# Refining a minibinder against a Solanoideae putative ovule protein

The binder covers a surface made mostly of β-strands on the target, a putative ovule protein from Solanoideae. Hydrophobic side chains lie there among charged ones, alongside backbone groups available for hydrogen bonding. The binder is a 70-residue miniprotein.

Target sequence: MIISMFTMMVFMTIKPTFYLESFEVRSFDLSGNGGPGTTLKANWETKISIKNTNTRSSVLVNQVETSLVYRYVALDVSYMDHVEIQKDSNVQILDAFSFPSSKRTFNADSAVKEMAKDRERGQIMFDLKLEVQLMVKSNVFHKSEKMRLFCERITLDFKNSTSNIPTWNGNKHECVSGL

Starting binder: NDDDAGRVKLLRQDGVTYFLDARGERIARLDDKKEELTGDPKNPKFRPRLRAALPYLSPKQRARVEAVLA

Backbone model:
């Protein structure tokens, strides 16, 4: 009985669900047309919610590393830790990204050139990559989890030839495991 | 050096907005219902993080934070 109850409790734990709620470009100052000397200075805002649907367990998010990615090239990274999410509850995280990154040097010269071409085409696409370490906690056990999640194909449109700020017109969606 | 000046990071849970540093440490707390902002004003991150967050707050939240920064 005790072993069976313990096994059942472990099987009934649910990993939290991550949702992309909004993705906003605050500034997007691109100088050049994709040739040598093309530069970018940009800022993004993201809103991600984390839902804990466990009815008997809390979730302690020990670490989240979120990368803003363009064509498999990281542009910036954001870091968060020590977030506890009670049973049957959620949290929202508003986060900001900058390019050039103030945290790390990323080699994004080719990505910046490609972004200039995407502006000329009127559409640009980003991904968010999340590296998550967490623990699902109850009164009787803890279960550590690592998750790699992608909020992919975040497609933004430049409204017209004079607009420098692309907008995301997509729907909020769940960020999913990658392989 | 785990803090970026001017970087915004917010956590919202149960009607409370937390102002975070770059590593996710809680610098200040704004209870939306009570309209109370708390935190350690001696913390050198306190004022810069509140100021950096202003563009991302609702008008009601912004007014309260501006009053504290005044």
């Amino acid at each position: 009985m005790i072993i069976s109850m313990f096994t059942m409790m472990v099987f009934m734990t649910i990993k939290p669900t991550f949702y992309l709620e909004s993705f906003e470009v605050r500034s997007f100052d691109l100088s050049g047309n994709g040739g040598p000397g093309t530069t970018l200075k940009a800022n993004w805002e993201t809103k991600i919610s984390i839902k804990n649907t466990n009815t008997r367990s809390s979730v302690l998010v020990n670490q989240v590393e979120t990368s803003l990615v363009y064509r498999y090239v990281a542009l910036d990274v954001s870091y968060m830790d020590h977030v506890e999410i009670q049973k049957d509850s959620n949290v929202q995280i508003l986060d900001a990204f900058s390019f050039p990154s103030s945290k790390r040097t990323f080699n994004a010269d080719s990505a910046v050139k490609e972004m200039a071409k995407d502006r000329e085409r009127g559409q640009i696409m980003f991904d968010l990559k999340l590296e998550v370490q967490l623990m699902v906690k109850s009164n009787v056990f803890h279960k550590s989890e690592k998750m790699r999640l992608f909020c992919e194909r975040i497609t933004l449109d430049f409204k017209n030839s004079t607009s420098n700020i692309p907008t995301w017109n997509g729907n909020k969606h769940e960020c999913v495991s990658g392989l | 050096n785990d803090d970026d000046a001017g970087r915004v990071k917010l956590l919202r849970q149960d009607g409370v907005t937390y102002f975070l540093d770059a590593r996710g440490e809680r610098i200040a707390r704004l209870d939306d219902k009570k309209e109370e902002l708390t935190g350690d004003p001696k913390n050198p991150k306190f004022r810069p993080r509140l100021r950096a967050a202003l563009p991302y707050l609702s008008p009601k939240q912004r007014a309260r934070v501006e009053a504290v920064l005044a």

All structures and outcomes here are model predictions, untested by experiment. Each step changes the binder and compares it with the baseline, the best design so far.

## Step 1. What does K9W do in the binder's first strand?

Prediction: K9W sharply reduces predicted binding. The original lysine forms a salt bridge with target D95 and hydrogen bonds to target S78 and the Y79 backbone. The variant cannot be placed reliably on the target. A bulky, neutral tryptophan probably cannot replace a flexible, positive side chain among these polar partners.

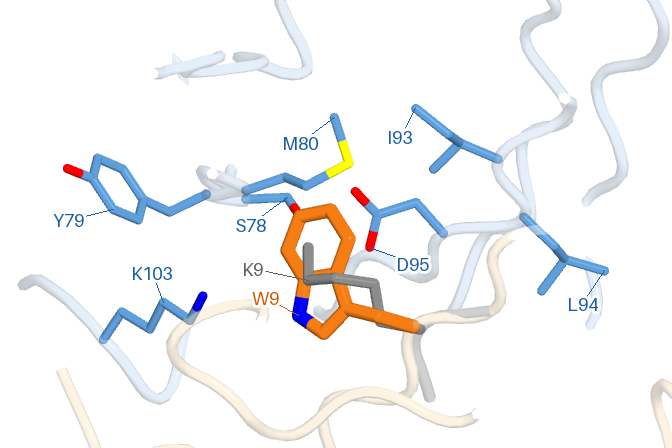
Binder K9W overlaid on the baseline pose near target S78, Y79 and D95, with the old side chain gray, the new one orange and target residues blue. Each close-up shows one of several predicted models, with close polar atoms joined by dashes; a bond that most other predictions lack is treated as absent in the text.

## Step 2. How does L11H + Q13E fare along that strand?

Prediction: L11H + Q13E scores far below the baseline, with no dependable docking arrangement. In the baseline, L11 rests against target V83 and V91, while Q13 touches target V91 and hydrogen bonds to its E84 backbone. Histidine brings polarity to a hydrophobic patch, and glutamate lacks glutamine's hydrogen-bond donor. Either could be responsible.

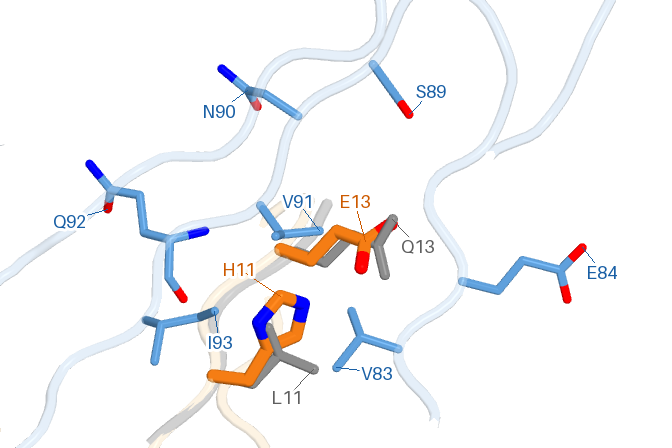
L11H + Q13E overlaid on the baseline pose near target V83, E84 and V91.

## Step 3. What about L11F alone?

Prediction: With L11F, predicted affinity decreases steeply. Phenylalanine is hydrophobic like the leucine that contacts target V83 and V91, yet the model finds no convincing complex. Hydrophobicity alone is evidently insufficient, and the rigid ring may be too large for this spot.

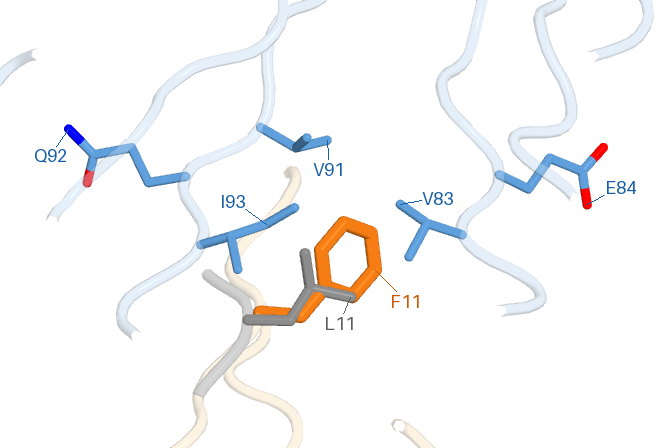
L11F beside target V83, V91 and I93.

## Step 4. What follows from D4Q + K9Y, in the first helix and strand?

Prediction: D4Q + K9Y is a much poorer predicted binder, and its position on the target is uncertain. The changes replace D4, which hydrogen bonds to target S102, and remove the charge that pairs with target D95. The result echoes step 1, although D4Q may contribute.

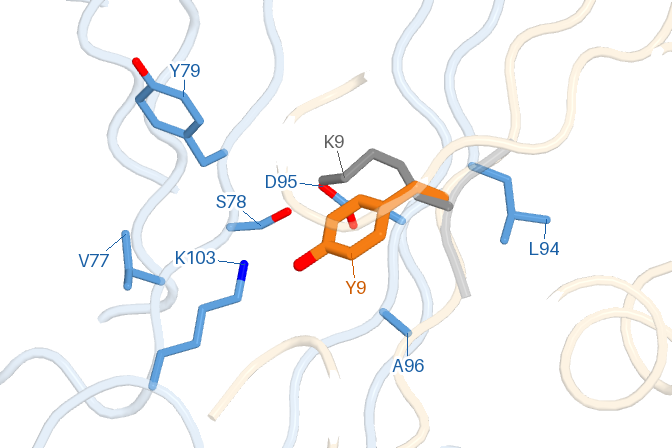
K9Y overlaid on the baseline pose near target S78, Y79 and D95.

## Step 5. What does E25R + R26K do in a binder loop?

Prediction: Predicted affinity increases with E25R + R26K, which becomes the baseline. Binder E25 sits near the similarly negative target D81, so arginine plausibly relieves repulsion, though it only grazes that residue. At binder position 26, a faint contact with target H82 disappears.

Elsewhere, binder Y56 gains a hydrogen bond to target E45, while D4 and V8 lose theirs to target S102 and A96. Neither change can be credited separately.

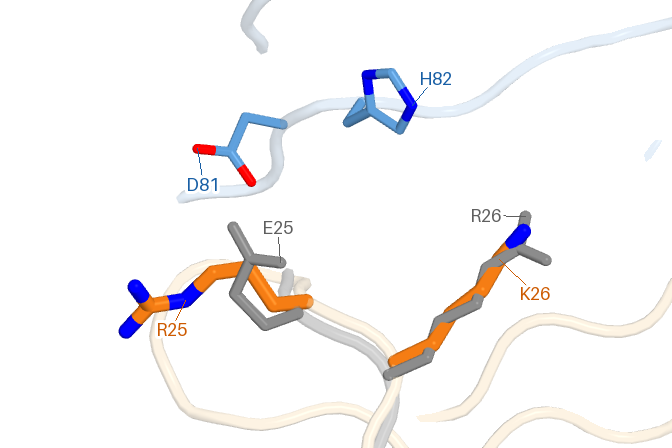
E25R + R26K near target D81 and H82.

## Step 6. How does R7N + L20H, in a loop and the second strand, compare?

Prediction: R7N + L20H scores below the baseline. R7 makes a salt bridge with target D76 and hydrogen bonds to target S98 and the A96 backbone. The shorter, neutral asparagine keeps only the packing against A96. Binder position 20 contacts target M80 as either leucine or histidine, so the lost arginine contacts offer the more visible explanation.

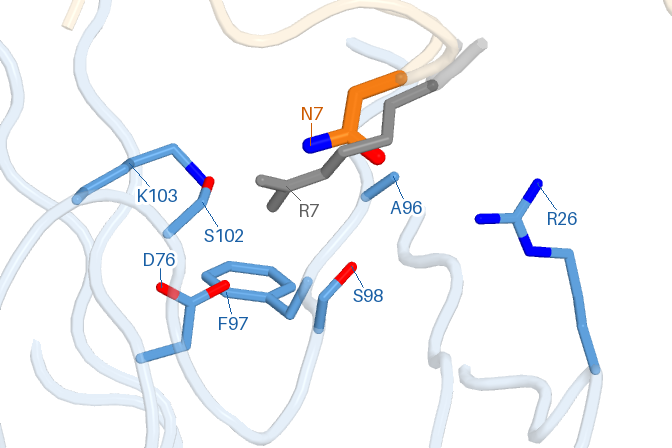
R7N near target D76, A96 and S98.

## Step 7. What happens with D3Y + R23E, in the first helix and a loop?

Prediction: Predicted binding is reduced by D3Y + R23E. R23 lies against target Y79 and shares a backbone hydrogen bond with target D81. Glutamate only brushes these residues, perhaps because its charge is unwelcome near D81. Binder position 3 gives up a marginal contact with target S102.

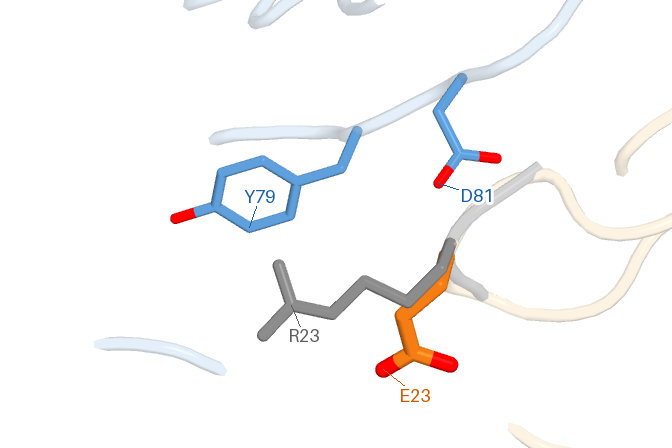
R23E beside target Y79 and D81.

## Step 8. How does R7L + L11G fare?

Prediction: R7L + L11G is a poorer predicted binder. Leucine cannot make R7's polar links to target D76, A96 and S98, and glycine has no side chain to rest on target V83. New hydrogen bonds from binder Q13 and D14 to target Q86 and S89 apparently fail to compensate.

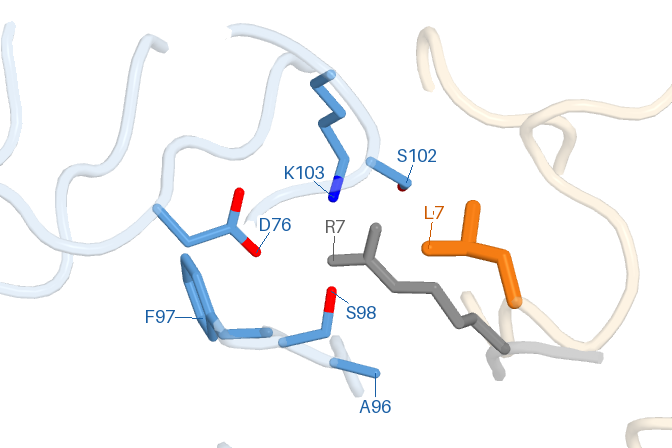
R7L near target D76, A96 and K103.

## Step 9. What does P44S + Y56D do, in a loop and the second helix?

Prediction: Predicted affinity decreases greatly with P44S + Y56D. Y56 packs against target E45 and L94 and hydrogen bonds to E45. Aspartate still touches L94, but replaces that bond with a likely repulsion, and binder V8 loses contact with L94. Binder position 44 has no lasting target contact in either form, though losing proline could affect the fold.

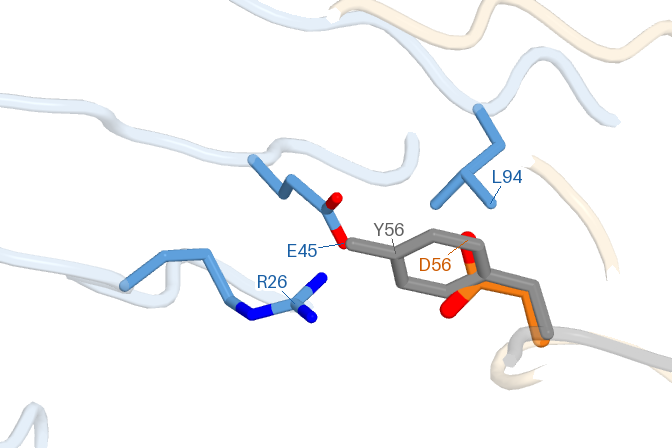
Y56D beside target R26, E45 and L94.

## Step 10. What about D3S in the first helix?

Prediction: D3S leaves predicted binding essentially unchanged and is not carried forward. Serine hydrogen bonds to target S102, which aspartate scarcely reaches. An extra hydrogen bond near the binder's tip seems to be worth little, possibly because water can satisfy the same groups.

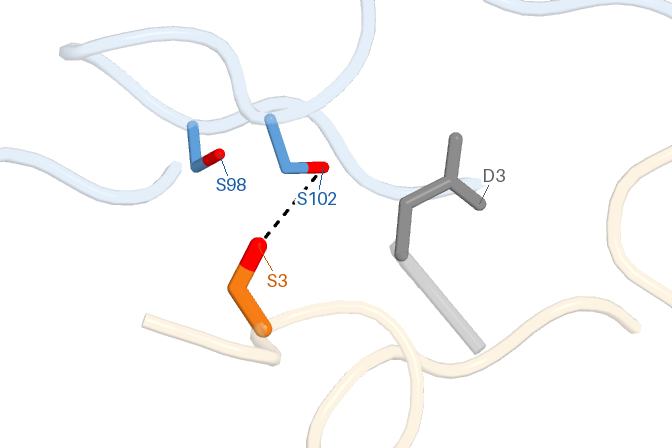
D3S near target S98 and S102, with the old binder overlaid on the new pose.

## Step 11. How does K9L + R12E affect the first strand?

Prediction: K9L + R12E falls far below the baseline and yields no trustworthy pose. Leucine cannot reproduce K9's bonds to target S78, Y79 and D95. Binder R12, whose backbone pairs with target Q92, sits near the positive target K47. Glutamate might seem a better match there, but any benefit fails to rescue this pair.

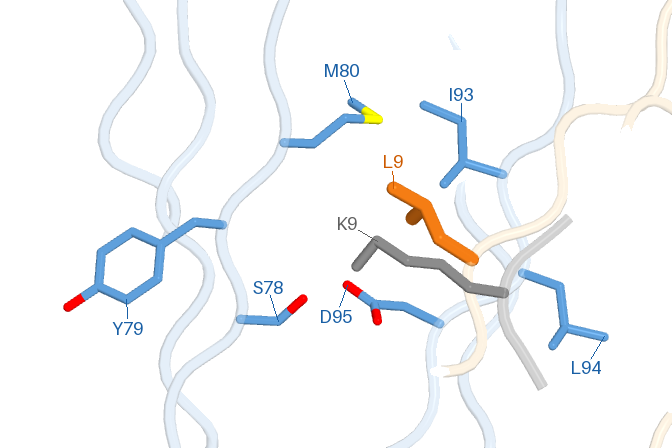
K9L near target S78, Y79 and D95.

## Step 12. What does L11T do?

Prediction: L11T improves predicted binding and becomes the baseline. Packing at this position shifts from target V83 to M80. Next door, binder R12 gains a hydrogen bond to target Q92 and contact with L94, while Q13 reaches the target Q86 backbone. Some links go, including R7's salt bridge with target D76 and K9's bond to target S78.

Threonine is compact and favors strands, so it may let this segment settle better while retaining the packing that glycine cannot provide.

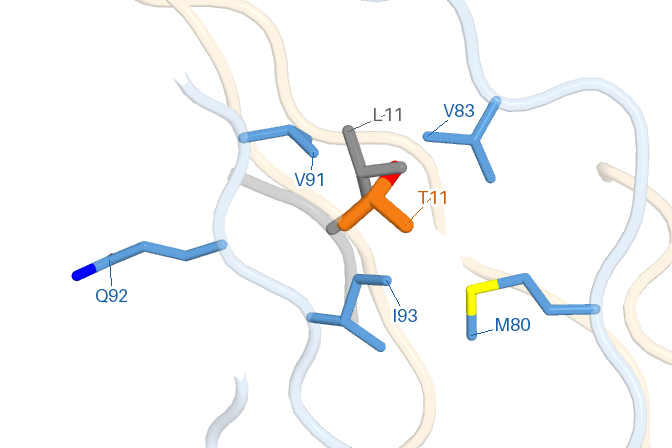
L11T among target M80, V83 and V91.

## Step 13. What follows from T11K + Q13E?

Prediction: T11K + Q13E gives a much poorer predicted binder. Lysine moves the contact from target M80 to V91 and I93, bringing a charge toward hydrophobic residues. Glutamate still touches target V91 but loses Q13's hydrogen bonds to target S89 and the E84 and Q86 backbones, probably because it cannot donate to carbonyl oxygens. Binder R12 also loses its newly gained contacts.

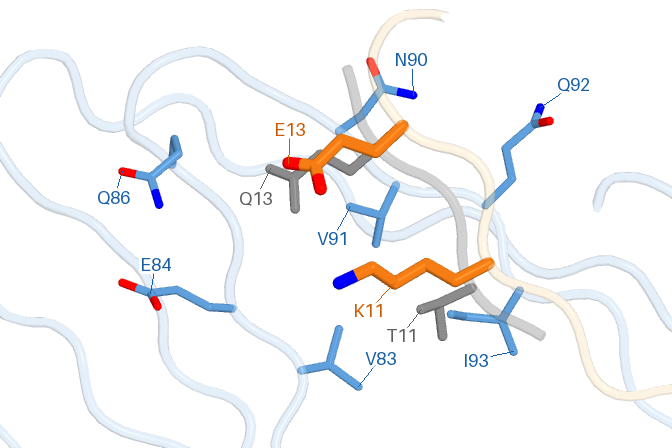
T11K + Q13E near target E84, Q86, V91 and I93.

## Step 14. How does D4K + K9L compare?

Prediction: Predicted binding is strongly reduced with D4K + K9L, and no reliable complex emerges. In this baseline, D4 pairs with target K103 and K9 with target D95. The first change puts like charges together and the second removes a charge, so both salt bridges are forfeited and their shares remain unclear.

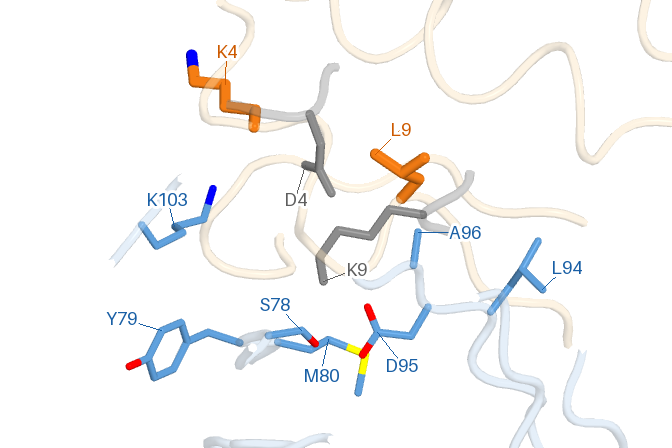
D4K + K9L near target Y79, D95 and K103.

## Step 15. What does T17V + K45E do, in the second strand and helix?

Prediction: T17V + K45E scores above the baseline and replaces it. Neither binder position holds a steady target contact before or after, so direct contacts do not explain the gain. The interface does shift: binder T11 moves from target M80 to V83, G24 gains a backbone hydrogen bond with target D81, and bonds to target S89 disappear. An effect through the binder's fold or overall charge is possible.

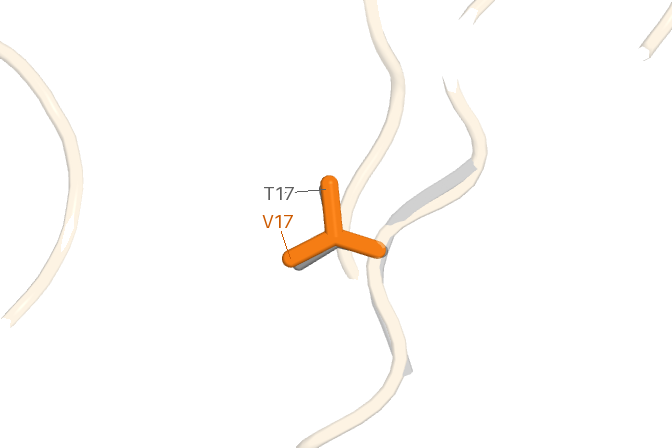
T17V, with no target residue close enough to be drawn.

## Step 16. What happens with K9Y + Q13R?

Prediction: Predicted affinity decreases sharply for K9Y + Q13R, whose placement is unresolved. Tyrosine removes the charge facing target D95. Arginine can donate hydrogen bonds, but may be too long to match Q13's fit against the target E84 and Q86 backbones. The two effects cannot be separated.

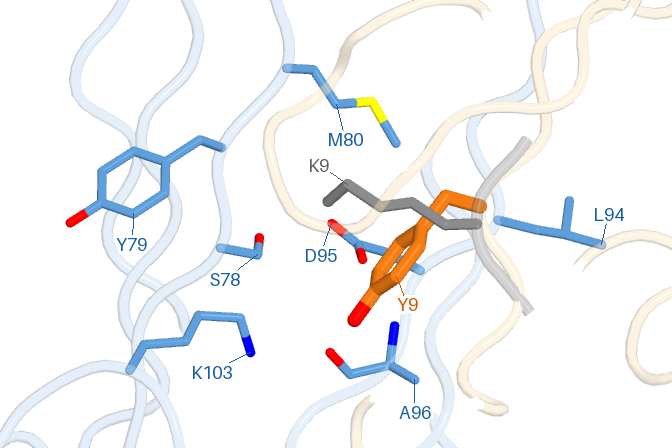
K9Y overlaid on the baseline pose near target Y79, M80 and D95.

## Step 17. How does T11L + R12E fare?

Prediction: T11L + R12E scores far below the baseline. Leucine reverses step 12, despite touching target V91 and I93 as well as V83. Glutamate keeps the backbone pairing with target Q92 but loses R12's additional bond to Q92 and its packing on L94. Binder Q13 also releases target Q86. Removing the like charge near target K47 apparently does not offset these losses.

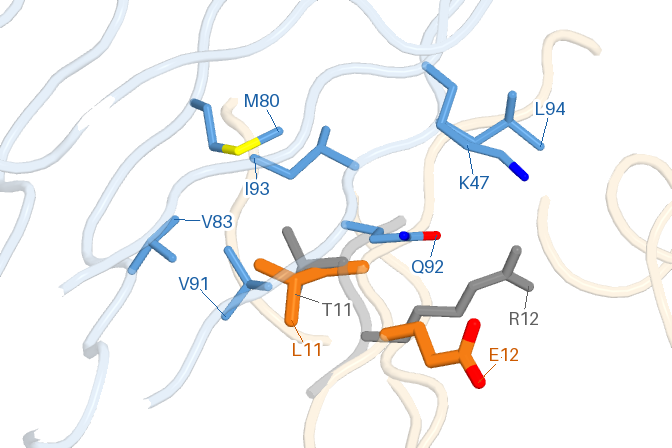
T11L + R12E near target K47, V83, Q92 and L94.

## Step 18. What about R12K + Q13E?

Prediction: R12K + Q13E greatly reduces predicted binding, leaving no credible pose. Lysine preserves the charge but lacks arginine's broad, flat end, which may matter beside target Q92 and L94. Glutamate again removes the donor facing the target E84 and Q86 backbones, and might account for the loss alone.

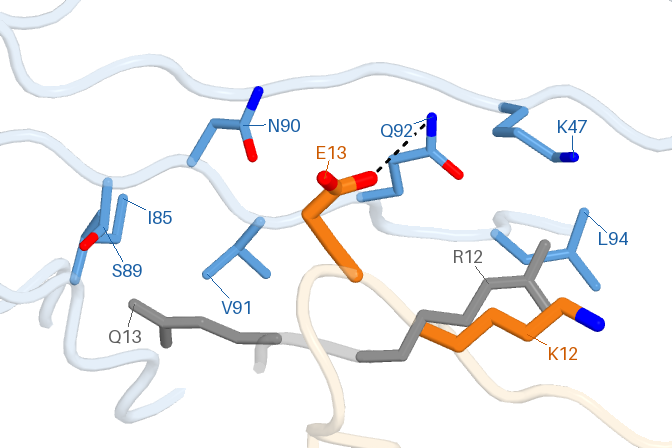
R12K + Q13E near target K47, V91, Q92 and L94.

## What this target wants

The best design comes from step 15 and carries L11T + T17V + E25R + R26K + K45E. It is a far better predicted binder than the starting design, with a confidently modelled interface.

Final binder: NDDDAGRVKLTRQDGVVYFLDARGRKIARLDDKKEELTGDPKNPEFRPRLRAALPYLSPKQRARVEAVLA

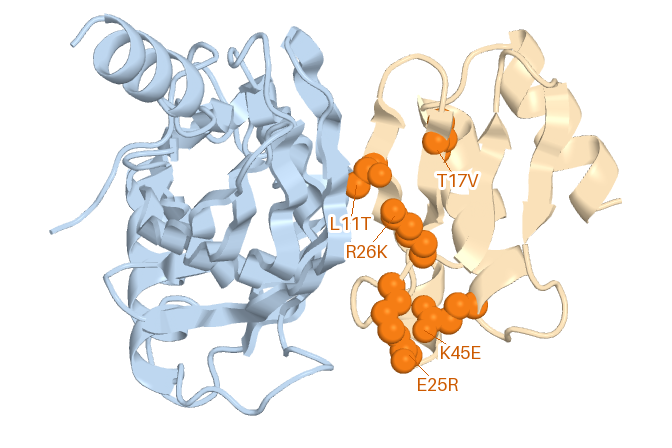
The final complex, with the target pale blue, the binder pale orange and side chains that differ from the start as orange spheres.

The predictions favor an interface built on the binder's first strand, with the backbones of L10 and R12 paired to target L94 and Q92. Position 9 suits lysine, which reaches target D95 and the Y79 backbone. Position 11 suits compact threonine near target V83. They also favor keeping R12 against target Q92 and L94, and Q13 as a neutral donor to the target backbone, although these two positions are only changed alongside others.

Around that strand, paired changes support keeping binder R7 by target A96 and the aromatic, hydrogen-bonding Y56 against target E45 and L94. The predictions disfavor aromatic or hydrophobic replacements at binder position 9, a bulky ring at 11, and acidic side chains at 12, 13 or 56 or in the loop facing target D81.